# Fitting a minibinder to an arginine-rich face of a CGNR zinc finger protein

The chemical problem here is a surface crowded with arginines, with a few aspartates and small hydrophobic spots between them. Arginine can take a salt bridge at its tip or nonpolar packing along its stem, so each binder position facing one has several options.

The target is a zinc finger CGNR domain-containing protein from Actinomycetes: MLDDEALMQALNSTPVVDGRRRDLWRDDHELDRWAREHGGHGGDAERRWLRTARDALLAVESGAPAEPRLRRILAGVRKVPRPVPSGIEWHVEMPPERRPAVELVLAWADVKERLPGRLRPCGNPDCRLFLLDRSRANTARWCSMKTCGNRLKARRHQARTRETETGTGTETGPEAGTGTETGTGTGTETS

The starting binder has 88 residues: MSKKSEEELYEIAKEILEEEAEEYNEDIMPDGVIDLILSAYEEGDNEEEKINFMREEASDLAKALGLENSEENAELYVKILKKFLERQ

All structures and effects on binding below are computed, not measured. Each variant is built on the best design so far, called the reference, and compared with it. Replacements are always in the binder, and the partners they touch are in the target.

## Helix 3 and its neighbours

In E26P+L65Y, loop residue Glu26 has no steady partner, while Leu65 in helix 3 packs against target Arg21. Predicted affinity comes out far ahead of the starting design, and this becomes the reference. Pro26 makes no steady contact and Tyr65 only grazes Arg21 and Asp55, though binder Gly32 gains a backbone hydrogen bond with Asp55. Proline may stiffen the loop, but the contacts hardly explain so large a gain.

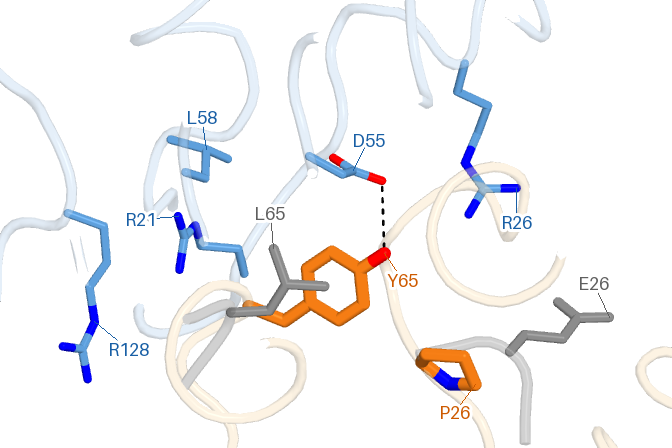
L65Y and E26P near target Arg21, Arg26 and Asp55, with old side chains gray, new ones orange and target residues blue. Dashes in these pictures mark polar contacts in a single prediction; the text follows the consensus of the predictions, so the two can differ.

Y10I+P26E changes helix 1's Tyr10, which lies against target Arg48, and reverts the partnerless proline. The modelled bond is weaker than in the reference. Ile10 still packs on Arg48 and Glu26 brushes target Arg26, but Gly32 loses its hydrogen bond. Losing either the aromatic ring or the loop's rigidity could be responsible.

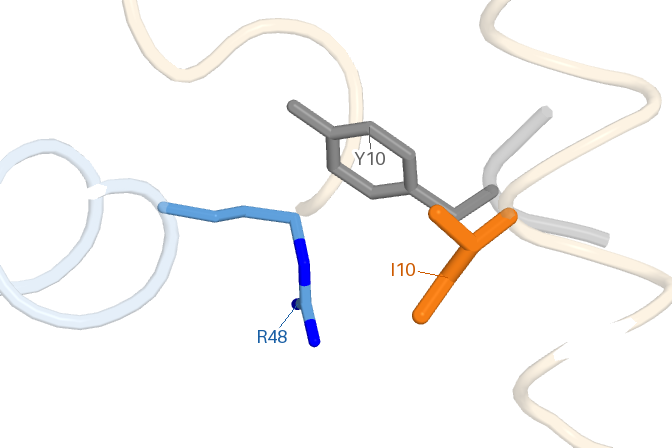
Y10I beside target Arg48.

G32S+L38I alters helix 2, where Gly32 bonds through its backbone to target Asp55 and Leu38 rests on Arg72. This variant is predicted to engage the target more strongly and becomes the reference. Ile38 keeps the Arg72 contact, while Ser32 hydrogen-bonds to Asp55 and the backbone of Arg51. A small hydroxyl plausibly suits this spot, though the two replacements share the credit.

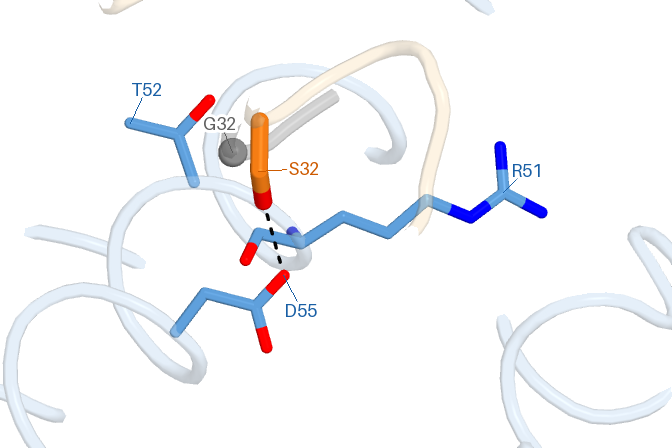
G32S with target Arg51, Thr52 and Asp55.

In A64W+G66M, Ala64 packs on target Leu58 and Ala59 and has a backbone hydrogen bond with Arg21; Gly66 skims Arg21 and Arg128. Computed affinity falls far behind the reference. Trp64 leans on Arg21 and Leu58 but leaves Ala59, Met66 reaches Val16 and Arg128, and binder Asp60 loses its packing. The added bulk may prop helix 3 away from its seat.

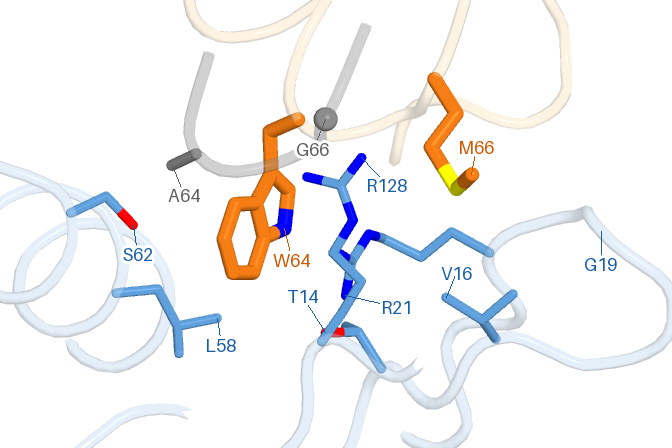
A64W and G66M among target Val16, Arg21, Leu58 and Arg128.

## The centre, around target Arg51 and Asp55

D31L+S32K+Y65Q replaces Asp31, salt-bridged to target Arg51, along with Ser32 and Tyr65, both now hydrogen-bonded to Asp55. Predicted binding is far weaker, and the complex has no reliable geometry. Losing a salt bridge while pushing lysine toward arginines is a likely cause, but the three changes cannot be separated.

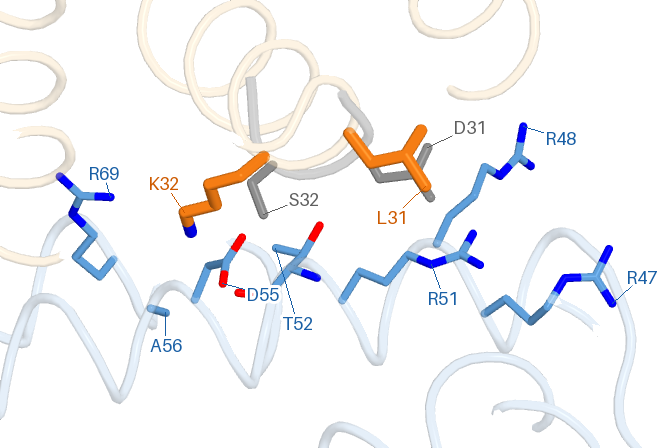
D31L and S32K laid onto the reference pose near target Arg48, Arg51 and Asp55.

In M29I+S32D+L61D, loop residue Met29 lies across target Asp23, Arg26 and Arg51, Ser32 bonds to Asp55, and Leu61 grazes Asp55 and Arg69. The variant is expected to engage far less strongly, and its placement is uncertain. Both new carboxylates would sit near Asp55, so repulsion is plausible despite the surrounding arginines.

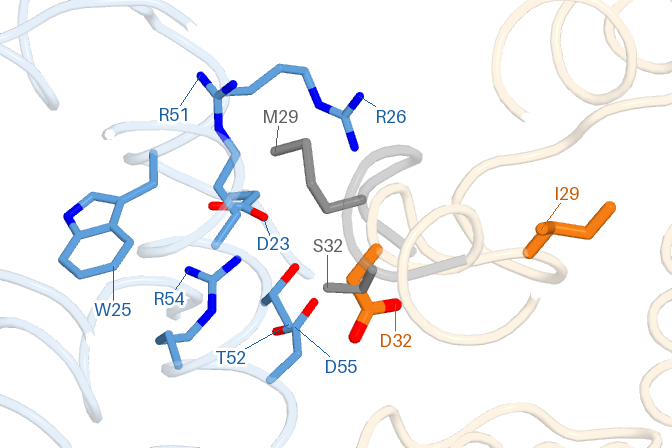
M29I and S32D laid onto the reference pose near target Asp23, Arg51 and Asp55.

M29E+Y65L changes the same methionine and removes the tyrosine that contacts target Arg21 and Asp55. Predicted affinity comes out behind. Glu29 packs on Arg51 but approaches the like-charged Asp23, and Leu65 keeps only its Arg21 packing. Repulsion and the lost hydrogen bonds may both contribute.

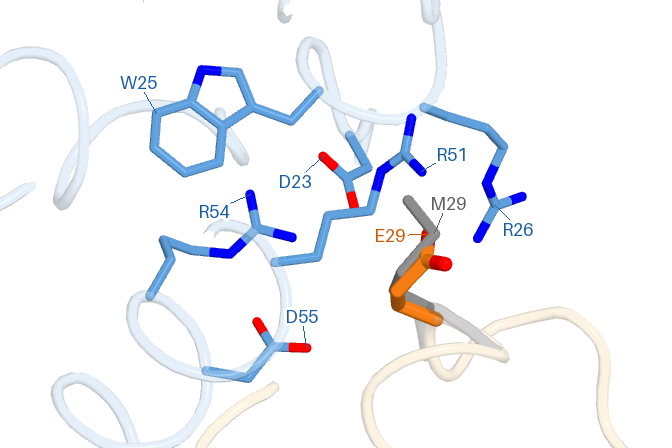
M29E near target Asp23, Arg26 and Arg51.

In D35Q+G66Q, helix 2's Asp35 packs on target Thr52 and pairs with Arg72, while Gly66 lightly touches Arg21 and Arg128. The computed bond is weaker than the reference's. Gln35 adds packing on Trp49 but offers Arg72 only a neutral hydrogen bond, Gln66 rests on Arg128, and binder Ser32 loses its bond to Arg51. The extra packing apparently cannot offset the lost polar contacts.

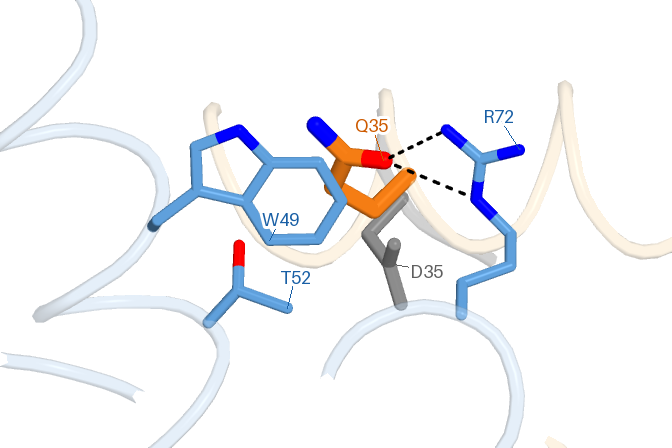
D35Q with target Trp49, Thr52 and Arg72.

M29S+F53L+E57Y changes Met29, over target Asp23, Arg26 and Arg51, and two helix 3 residues: Phe53 on Pro68 and Glu57, salt-bridged to Arg69. The variant is predicted to engage more strongly and is the new reference. Ser29 makes only glancing contacts and Leu53 none that persist, but Tyr57 covers both Pro68 and Arg69, and binder Leu36 also settles on Arg69. A ring spanning proline and arginine may be worth more than the salt bridge, although no replacement is isolated.

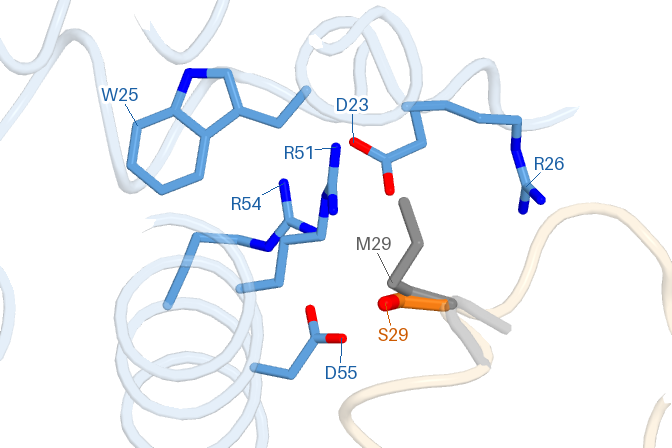
M29S near target Asp23, Arg51, Arg54 and Asp55.

S29Y+Y57Q enlarges Ser29, which skims target Asp23 and Arg51, and removes the ring from Pro68 and Arg69. Modelled affinity comes out behind. Tyr29 packs on Arg26 and Arg51, while Gln57 holds Arg69 alone. Uncovering Pro68 may be the cost, or position 29 may prefer less bulk.

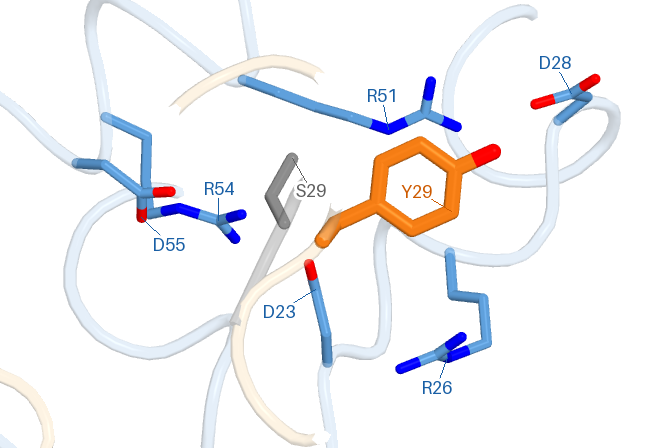
S29Y near target Asp23, Arg26 and Arg51.

## The flanks and the helix 2 face

In E42W+K63Y, Glu42 in helix 2 grazes target Arg72, and Lys63 in helix 3 has a backbone hydrogen bond with Arg128. The predicted bond is far weaker, with no trustworthy arrangement of the chains. These modest starting contacts do not explain the drop.

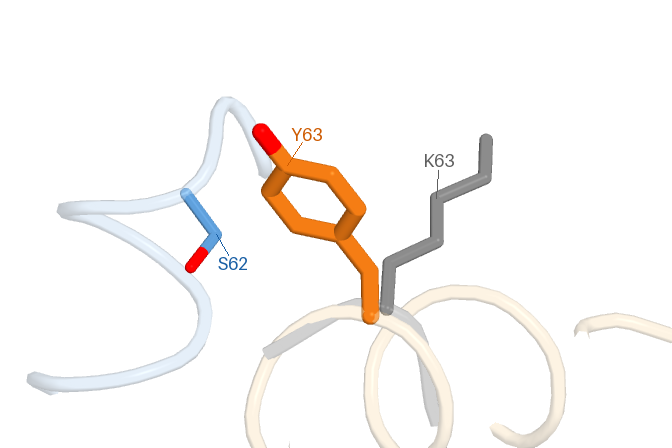
K63Y beside target Ser62.

S29Y+S32N changes lightly engaged Ser29 and the serine bonded to target Arg51 and Asp55. The variant is expected to engage far less strongly and finds no dependable pose. The earlier Tyr29 variant fared less badly, which suggests that asparagine fits poorly at position 32.

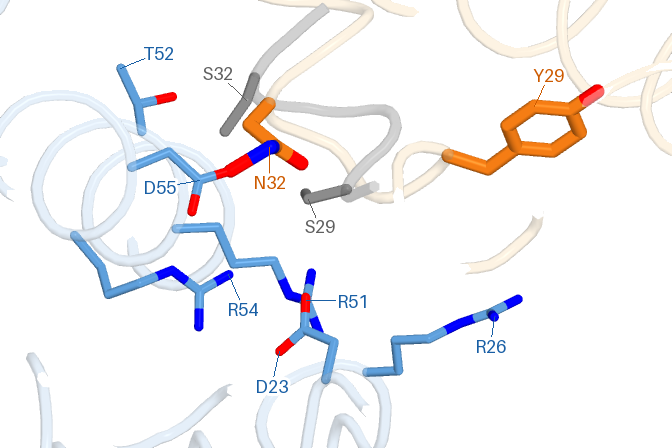
S32N and S29Y near target Arg26, Arg51 and Asp55.

E42W+Y65E replaces Glu42, at the edge of target Arg72, and Tyr65, which bridges Arg21 and Asp55. Predicted affinity lands far behind, and the docking is again uncertain. Glu65 could repel Asp55, but Trp42 is also suspect, since both variants carrying it fare poorly.

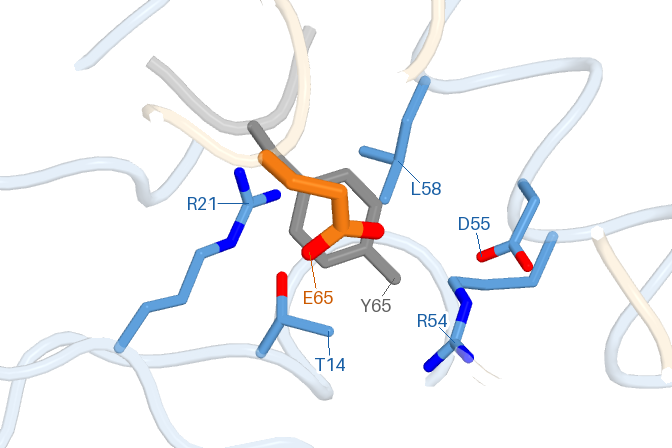
Y65E near target Arg21, Asp55 and Leu58.

In D27Y+D31V+L61A, Asp27 packs on target Arg21, Asp31 lies against Arg48 and pairs with Arg51, and Leu61 rests on Asp55. The modelled bond is far weaker, with no credible placement. Removing two acids from this positive face probably hurts, and shortening Leu61 may add to it.

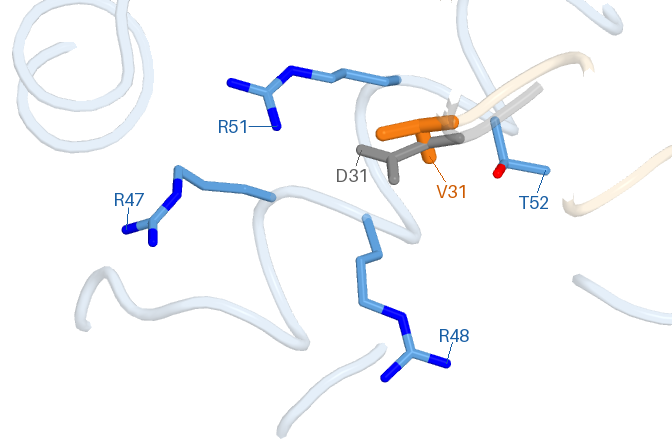
D31V laid onto the reference pose near target Arg48 and Arg51.

E6Q+I28Q changes helix 1's Glu6, salt-bridged to target Arg72, and Ile28, which brushes Arg26. The variant is predicted to engage less strongly. Gln6 keeps a hydrogen bond to Arg72 and Gln28 has no steady partner. Binder Glu42 picks up a salt bridge with Arg72, apparently without making up the loss.

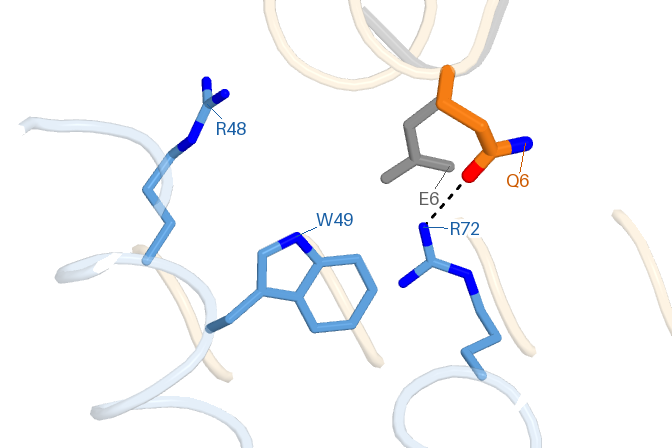
E6Q with target Arg48, Trp49 and Arg72.

In E7A+Y57P+K63R, Glu7 pairs with target Arg48, Tyr57 covers Pro68 and Arg69, and Lys63 bonds with Arg128. Computed affinity comes out behind. Ala7 and Arg63 have no steady contacts, Pro57 only grazes Arg69, and binder Leu36 leaves that arginine. Beyond these losses, proline may distort helix 3.

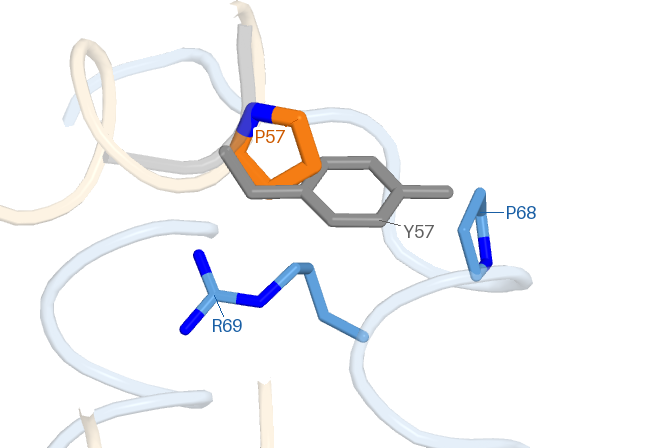
Y57P beside target Pro68 and Arg69.

D31Y+S32T replaces the aspartate paired with target Arg51 and the serine linking Arg51 to Asp55. The predicted bond is far weaker. Tyr31 still packs on Arg48 and Arg51 but has no salt bridge, and Thr32 keeps Asp55 but misses the Arg51 backbone. Similar packing seems unable to substitute for those polar links.

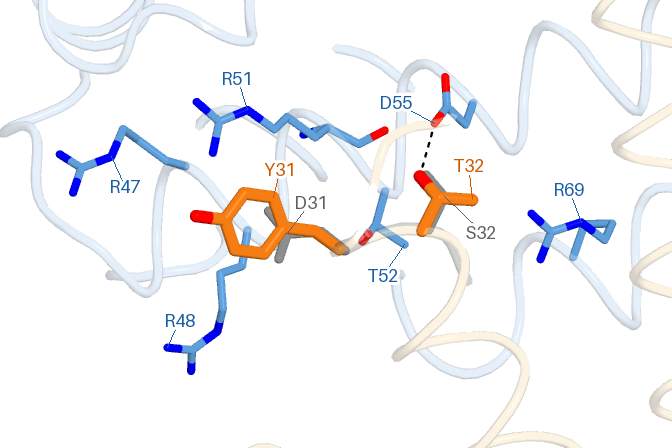
D31Y and S32T with target Arg48, Arg51 and Asp55.

## What this surface asks of a binder

The best design carries E26P+M29S+G32S+L38I+F53L+E57Y+L65Y. It has a confidently modelled interface and is predicted to bind far better than the start.

Its sequence is: MSKKSEEELYEIAKEILEEEAEEYNPDISPDSVIDLIISAYEEGDNEEEKINLMREYASDLAKAYGLENSEENAELYVKILKKFLERQ

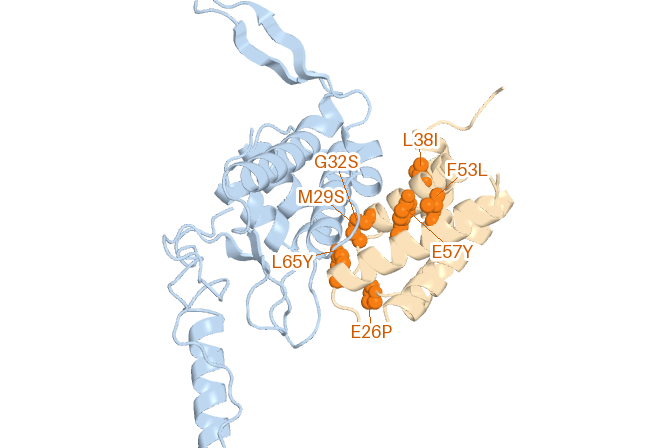
The final complex, with the target pale blue, the binder pale orange and side chains that differ from the start as orange spheres.

Because replacements always come in groups, the preferences at single positions are inferences. The predictions favor binder acids aimed at particular target arginines: Asp31 at Arg51, Asp35 at Arg69 and Arg72, Glu6 at Arg72 and Glu7 at Arg48. They favor a small hydroxyl, Ser32, between Asp55 and the Arg51 backbone. Tyrosines suit position 57, over Pro68 and Arg69, and position 65, between Arg21 and Asp55, while a compact Ala64 fits against Leu58 and Ala59.

The predictions discourage neutralizing those acids, enlarging binder positions 32, 64 or 66, placing tryptophan at 42 and putting proline inside helix 3. They also argue against new carboxylates near target Asp23 or Asp55, however positive the surface looks overall.